Nanobody variants against a bacterial thioredoxin-like fold protein

The starting design was a 121-residue nanobody modelled against a bacterial thioredoxin-like fold domain-containing protein, which it met with its CDR loops and part of its framework. The structures and binding effects described here are computed predictions and may be mistaken.

Target sequence: MGIVKIFYKDSCPMCPMAKKLKESLIEKDVGVVDFNVETVEGLAEATFYHVKAVPTVLVEDEKENWLGEWRGNVPHIEEVLTLVNGV

Starting design: QVQLVETGGGLVQPGGSLRLSCTASGFTFSDYKMNWVRQAPGKGLEWLSSISGSGDRILYADSVKGRFTISRDNAKNTLYLQMNSLQPDDTAVYFCAKARRLPTYNSPWYWGQGTQVTVSS

The two are predicted to dock like this:
Amino acid sequence: MGIVKIFYKDSCPMCPMAKKLKESLIEKDVGVVDFNVETVEGLAEATFYHVKAVPTVLVEDEKENWLGEWRGNVPHIEEVLTLVNGV
Amino acid sequence: QVQLVETGGGLVQPGGSLRLSCTASGFTFSDYKMNWVRQAPGKGLEWLSSISGSGDRILYADSVKGRFTISRDNAKNTLYLQMNSLQPDDTAVYFCAKARRLPTYNSPWYWGQGTQVTVSS
């Protein structure tokens, strides 16, 4: 089952949409970890994944292999579920 | 339960070398990217390096590039940091860390307890 990583910051106009996506994914028992890029952890994760815009949504398998991503935008939940359940 | 235990810290003279180890348990070590972070006295946390689960992708902060080498031994569940050309400014507590996979109200990382490195004449 795939895992979702969401990158955000507090002063981000489009990040409320990413929060709604996170809440919907949690309701479906999808693993979601979010990273505030203004923290040391979030900056480190964003640097590793070359995240240059927020919000960014990244989907990986259980071994952290890339499955898909949306950089600077928020996908519809069905797009995310297709990747998460395809593993 | 996840445990990360750093060892190998100590006192070293400027220009010296030190190798840190982080022994991991409570999770499938090879599935996770691992991180090194340090905190100098009276200062904030500074990310140093990350390595992918397989070890095929490695990143360094500019402050340590060329002097520090991250590596891992997945058979021994151990993460390493080789530190060369150490200077007084490298004096810090060094932590290893890994990301969580499920939502939490805590930090998105699990952290070790840290090991002290002191670079002094």

Numbering runs sequentially along each chain. Much of the interface lay on a helical stretch of the target from Val40 to Tyr49. The binder's Trp109 rested against Glu41, Ala44 and Glu45 there, and its Lys33 formed a salt bridge with the same Glu45. Binder residues Lys33, Ser50, Arg57 and Leu59 surrounded the target's Phe48, while framework Leu45, Trp47 and Trp111 covered more of the helix. Elsewhere, CDR3 reached the target's strands at Ile3, Val32 and Phe35, and binder Asp31 paired with Lys63 in a target loop.

Each trial made replacements in the parent, meaning the best binder design so far, and was compared with it.

Trial 1, R101Y in CDR3, was predicted to impair binding severely. Arg101 had lain against the target's Ile3 and Glu62 and hydrogen-bonded to the Glu62 backbone. The variant could not be placed reliably, so it is only an inference that a rigid ring suited this site less than a flexible, positive side chain.

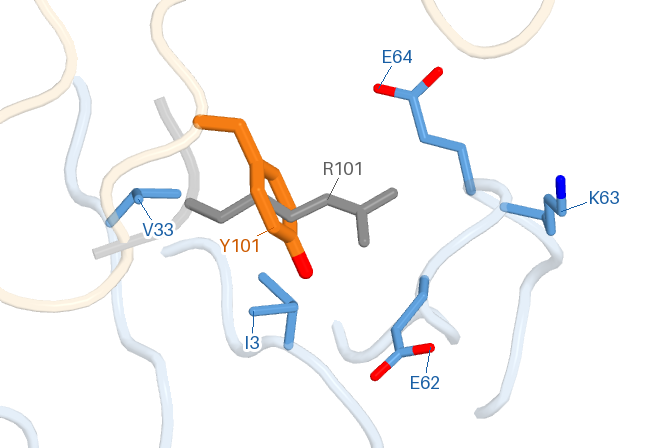
R101Y near target Ile3, Glu62 and Glu64, with the old side chain gray, the new one orange and target residues blue. Each close-up shows one of several predicted models, with close polar atoms joined by dashes; a bond that most other predictions lack is treated as absent in the text.

Trial 2, R57T/W109H, was predicted to bind far worse. Arg57 in CDR2 had engaged target Phe48 and His50, and Trp109 in CDR3 had covered the helix and hydrogen-bonded to target Glu45. Both new side chains were smaller, and no dependable pose remained, but either could have been responsible.

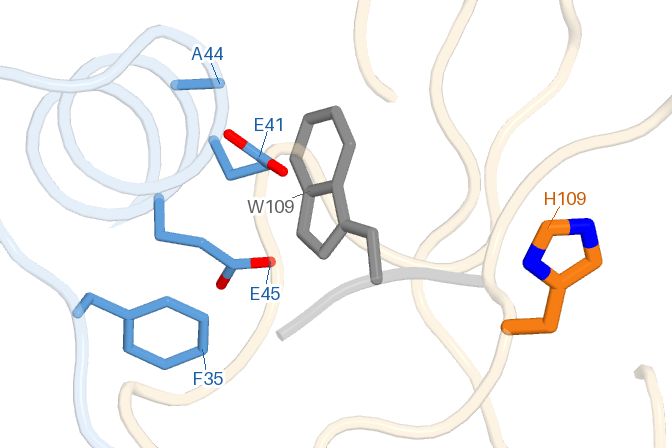
W109H laid onto the parent's pose, beside target Phe35, Glu41, Ala44 and Glu45.

In trial 3, N106P was predicted to improve binding. Neither residue at this CDR3 position kept a steady contact with the target, and binder Pro103 lost its contact with target Val32, so the contacts did not explain the gain. Proline may have restricted the loop to a useful shape. The replacement was carried forward.

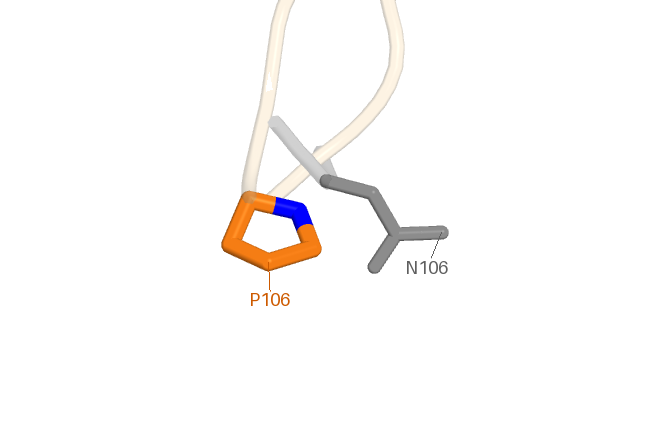
N106P, with no target residue close enough to be drawn.

Trial 4 combined Y105S/S107H and was predicted to be very harmful. In CDR3, Tyr105 had made no steady target contact, whereas Ser107 had hydrogen-bonded to target Glu41. The variant's placement was uncertain. Histidine may have been too bulky for the serine's site, or the loop may have needed the tyrosine for support.

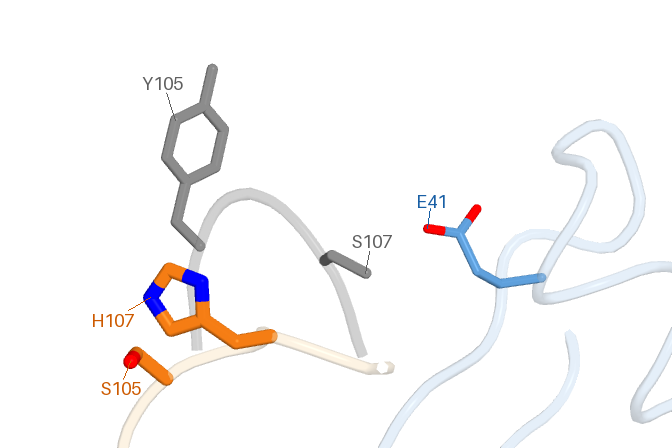
Y105S/S107H with target Glu41.

Trial 5, D31Y/R57M, was predicted to bind better. Tyr31 in CDR1 lay against target Lys63, as the aspartate had in the parent. Met57 stayed against target Phe48 and His50 but lacked the arginine's hydrogen bonds, and binder Arg101 no longer leaned on target Glu62. Tyrosine can cover a lysine's hydrocarbon stem, and methionine suits aromatic neighbours, though this trial alone could credit neither. Both replacements entered the parent.

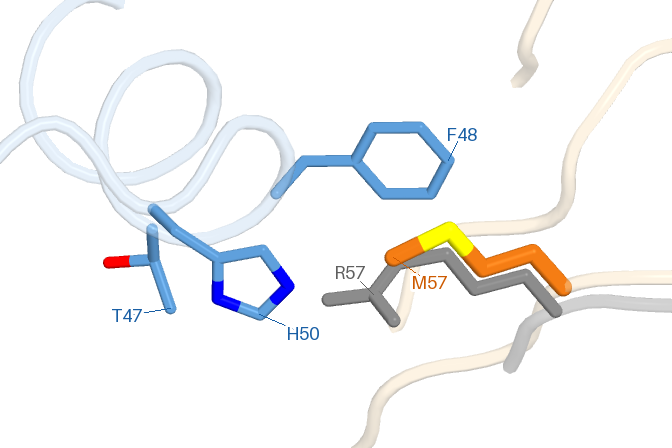
R57M beside target Thr47, Phe48 and His50.

In trial 6, the reversal Y31D was predicted to impair binding greatly. Asp31 still touched target Lys63, and binder Arg101 regained its hold on target Glu62, but the binder's Ala99 and Pro103 lost contact with target Phe35 and Ile26, respectively. Since Met57 remained, the tyrosine appeared to matter for the previous gain, perhaps through its broader surface. The parent kept Tyr31.

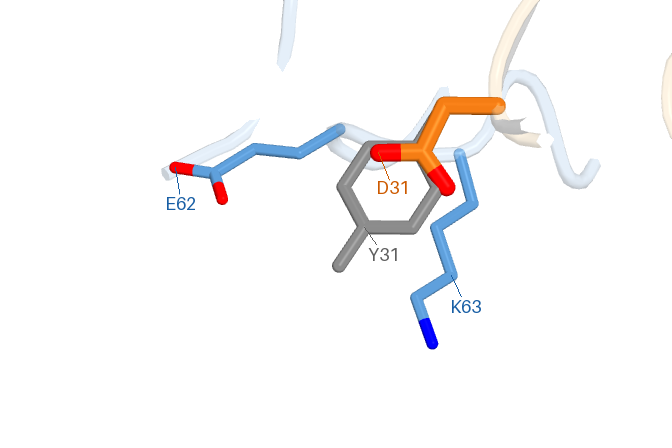
Y31D beside target Glu62 and Lys63.

Trial 7, R100G in CDR3, was predicted to bind much worse. Arg100 had only grazed target Val33, yet the variant had no trustworthy pose. So slight a contact did not account for the loss. Glycine may have loosened the loop, or the positive charge may have mattered near an acidic surface.

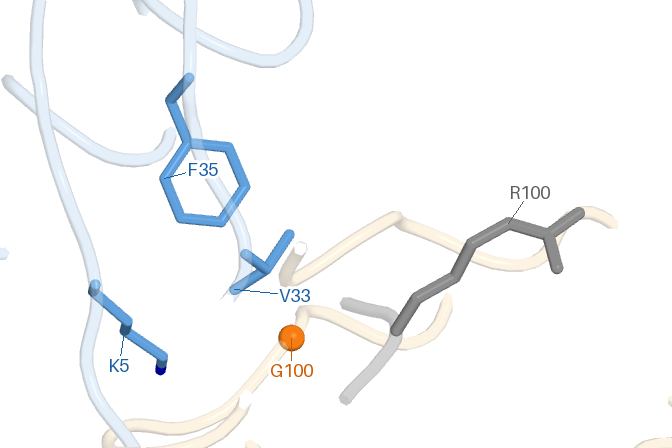
R100G laid onto the parent's pose, near target Lys5, Val33 and Phe35.

Trial 8 paired Y31D/R101Y and was predicted to be strongly harmful. Asp31 formed a salt bridge with target Lys63. Tyr101 kept the arginine's contact with target Ile3 and its backbone hydrogen bond to target Val32, and also touched the neighbouring Val33. Binder Ala99 again left target Phe35. Y31D alone had already done large harm, so the share due to Tyr101 was unclear.

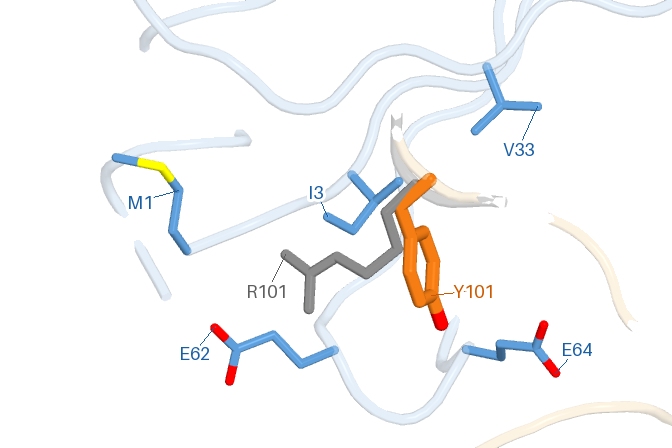
R101Y among target Ile3, Val33, Glu62 and Glu64.

Trial 9 paired Y31D/T104G and was predicted to improve binding. Asp31 lay against target Lys63 and formed a salt bridge with it. Thr104 in CDR3 had touched target Val33 and Asp34, hydrogen-bonding to the latter, while Gly104 made no steady contact. Binder Arg101 recovered its packing and hydrogen bond at target Glu62. This variant differed from that of trial 6 only by T104G, so the glycine earned the credit despite giving up contacts, possibly by letting the loop settle with less strain. Both replacements were carried forward, joining Met57 and Pro106.

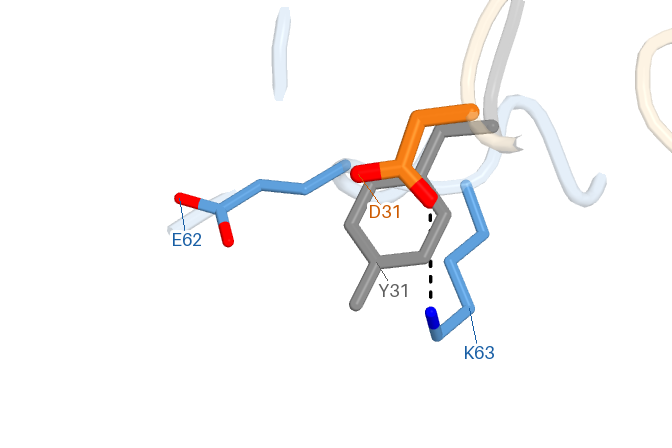
Y31D next to target Glu62 and Lys63.

In trial 10, K33F/R100W was predicted to bind far worse. Lys33 in CDR1 had paired with the target's Glu45, lain along its Phe48 and Tyr49, and made a backbone hydrogen bond to its Glu64. Binder Arg100 had merely brushed target Val33. The variant found no reliable pose, perhaps because large rings replaced positive charges beside an acidic patch.

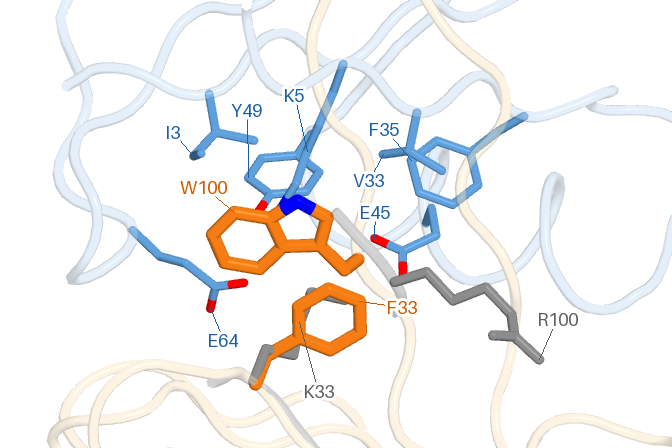
K33F/R100W laid onto the parent's pose, with target residues including Val33, Glu45, Tyr49 and Glu64.

Trial 11, K33R, was predicted to impair binding sharply. Arginine preserved the charge that Lys33 had offered to target Glu45, but the complex could no longer be modelled with confidence. Charge alone thus seemed insufficient, and the space beside target Phe48 and Tyr49 may fit a slim lysine better than a broad guanidinium group or a ring.

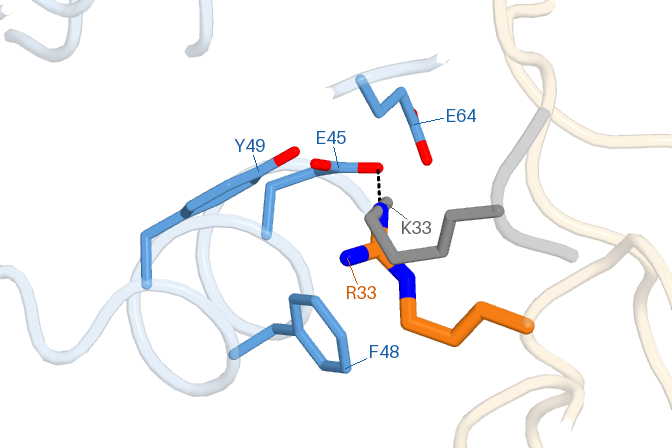
K33R among target Glu45, Phe48, Tyr49 and Glu64.

Trial 12, D31I/S52F, was predicted to be very harmful. Isoleucine removed the charge that had paired with target Lys63, and phenylalanine added bulk in CDR2 where Ser52 had just reached target Phe48. No convincing pose emerged, and the two effects could not be separated.

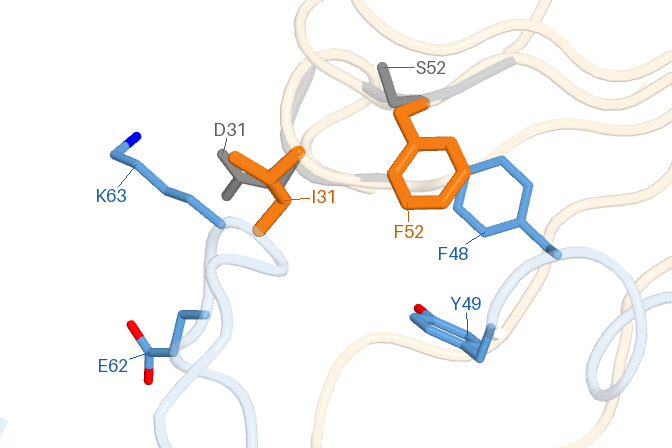
D31I/S52F laid onto the parent's pose, near target Phe48, Tyr49, Glu62 and Lys63.

With Y32N/S50W, the trial 13 variant was predicted to bind much worse. Tyr32 in CDR1 had only skimmed target Glu64, while Ser50 in CDR2 had sat directly against target Phe48. Tryptophan could plausibly have crowded that ring, although the uncertain pose and the second replacement left the cause open.

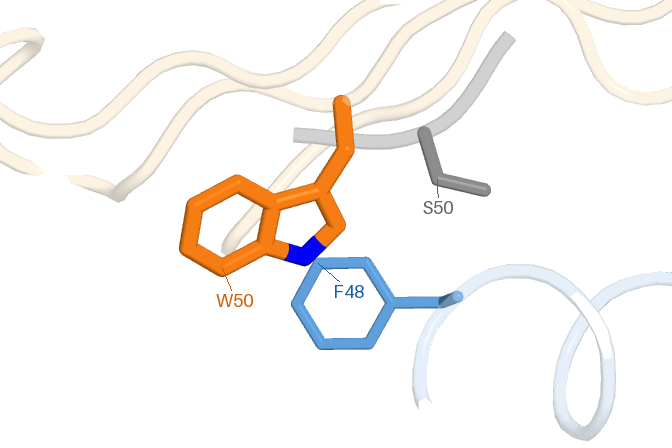
S50W beside target Phe48.

Trial 14, N35E/S50R, was predicted to impair binding severely. Asn35 in CDR1 had been in marginal contact with target Glu45, so a glutamate there may have been repelled. Arginine meanwhile put a long, charged side chain where the small Ser50 had met target Phe48. There was no reliable pose to confirm either explanation.

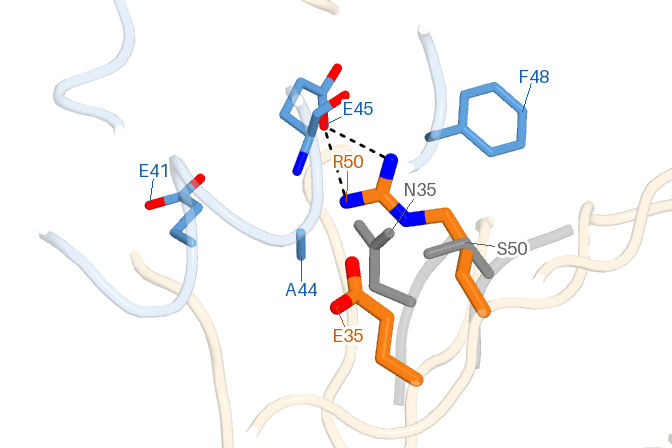
N35E/S50R facing target Glu41, Ala44, Glu45 and Phe48.

In trial 15, S107N was predicted to be highly harmful. Ser107 had hydrogen-bonded to target Glu41, and although asparagine can also donate such a bond, the variant had no well-defined placement. Together with the histidine of trial 4, this suggested that the site had room only for a small side chain.

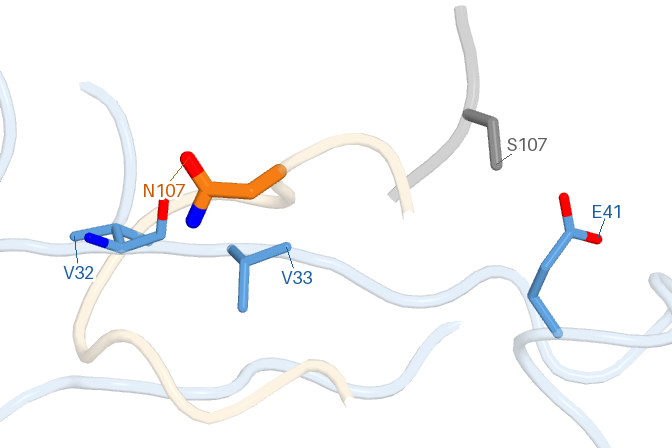
S107N laid onto the parent's pose, near target Val32, Val33 and Glu41.

Trial 16 made R101Y in the current parent, and the variant was predicted to bind far worse. Tyr101 touched the target's Ile3, Lys5 and Val33 and hydrogen-bonded to its Lys5 and Glu64, but lost the arginine's bonds to the target backbone at Val32 and Glu62. The binder also lost the Asp31 salt bridge and the Pro103 contact with target Ile26, and its Lys33 came near the like charge of target Lys5. The new contacts apparently did not repay these wider changes.

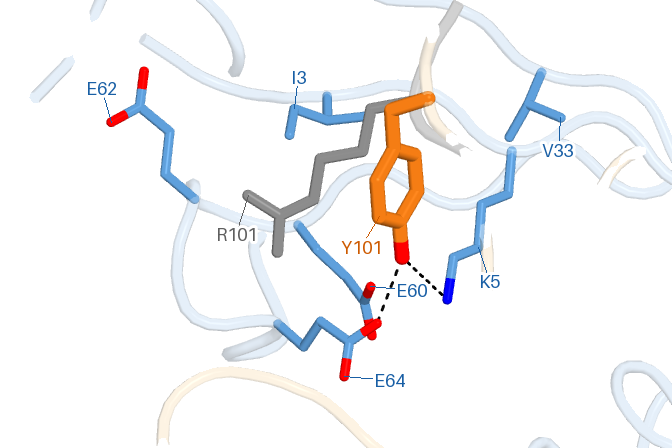
R101Y among target Ile3, Lys5, Val33, Glu62 and Glu64.

Trial 17, Y32N/W109N, was predicted to impair binding greatly. Tyr32 had hardly touched target Glu64, whereas Trp109 had spanned target Glu41, Ala44 and Glu45. The variant could not be positioned with confidence. Loss of the broad indole ring was a plausible cause, as in trial 2, but Trp109 was never replaced alone.

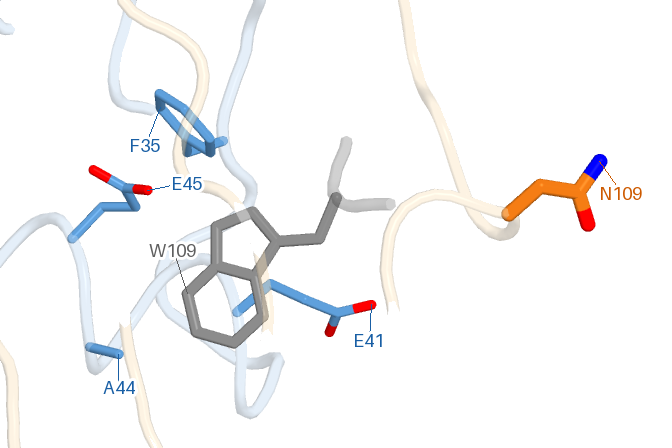
W109N laid onto the parent's pose, beside target Phe35, Glu41, Ala44 and Glu45.

In trial 18, Y32F/S50G was predicted to be very harmful. Phe32 lay more fully against target Glu64 than the tyrosine had, but Gly50 kept little of the serine's contact with target Phe48. Binder Lys33 gained a salt bridge to target Glu64 while approaching target Lys5. The binder lost its Asp31 salt bridge, the Ala99 contact with target Phe35 and the Arg101 backbone bond to target Val32, suggesting that small trims had shifted the wider interface.

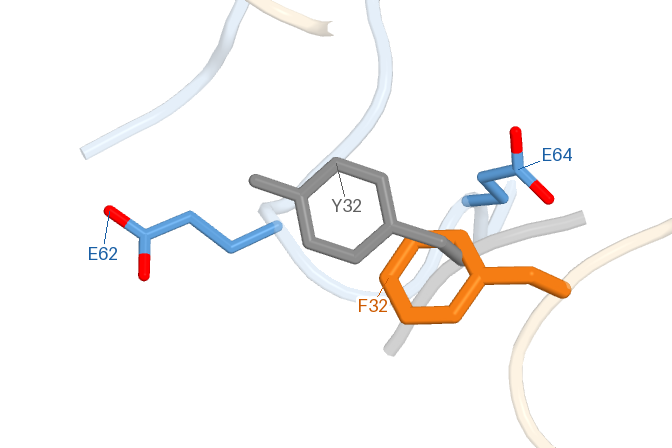
Y32F beside target Glu62 and Glu64.

Trial 19, A99V/R101Y, was predicted to bind worse. Ala99 in CDR3 had rested on target Phe35, whereas valine made only glancing contacts with the target's Val33, Phe35, Glu45 and Glu64. Tyr101 again met target Ile3, Lys5 and Val33 without the arginine's bonds to the target backbone. The loss was smaller than in trial 16, so Val99 seemed to soften the tyrosine's cost, for reasons the contacts left unclear.

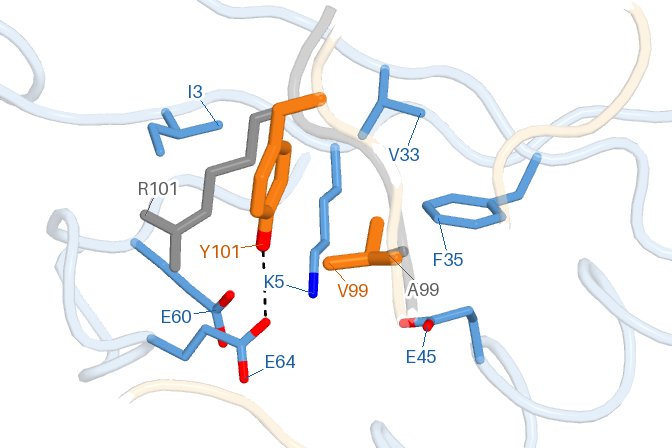
A99V/R101Y with target residues including Ile3, Lys5, Val33, Phe35 and Glu64.

The best design was that of trial 9, which differed from the start by R57M/T104G/N106P and was predicted to bind far better, with a confidently modelled interface.

Final design: QVQLVETGGGLVQPGGSLRLSCTASGFTFSDYKMNWVRQAPGKGLEWLSSISGSGDMILYADSVKGRFTISRDNAKNTLYLQMNSLQPDDTAVYFCAKARRLPGYPSPWYWGQGTQVTVSS

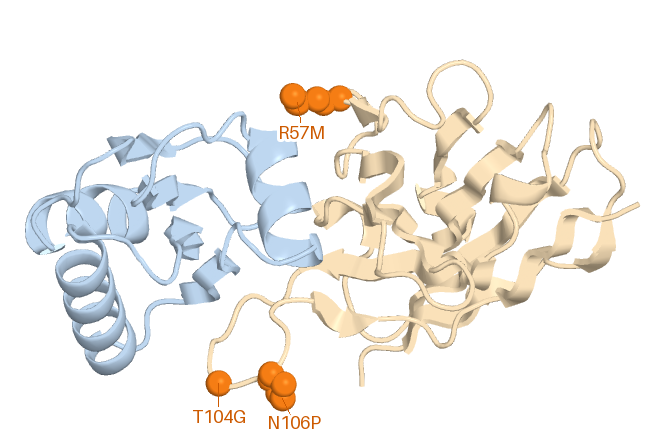
The whole final complex, with the target pale blue, the binder pale orange and the side chains that differ from the start as orange spheres.

Overall, the predictions favored a binder that covered the target's helix with a large aromatic at 109, met its Glu45 with a lysine at 33 and met its Glu41 with a small hydrogen-bond donor at 107. Around target Phe48 they favored the binder's small Ser50, flanked by Leu59 and Met57, though the methionine showed no benefit of its own. In CDR3 they favored arginines at 100 and 101, glycine at 104 and proline at 106, the last two probably for loop shape. Facing target Lys63, binder position 31 did better as tyrosine while Thr104 was present, and aspartate served well alongside Gly104. The predictions argued against tyrosine at 101 and larger residues at 33 or 107 and, less certainly because the replacements came in pairs, against shrinking Trp109 or adding bulk near target Phe48.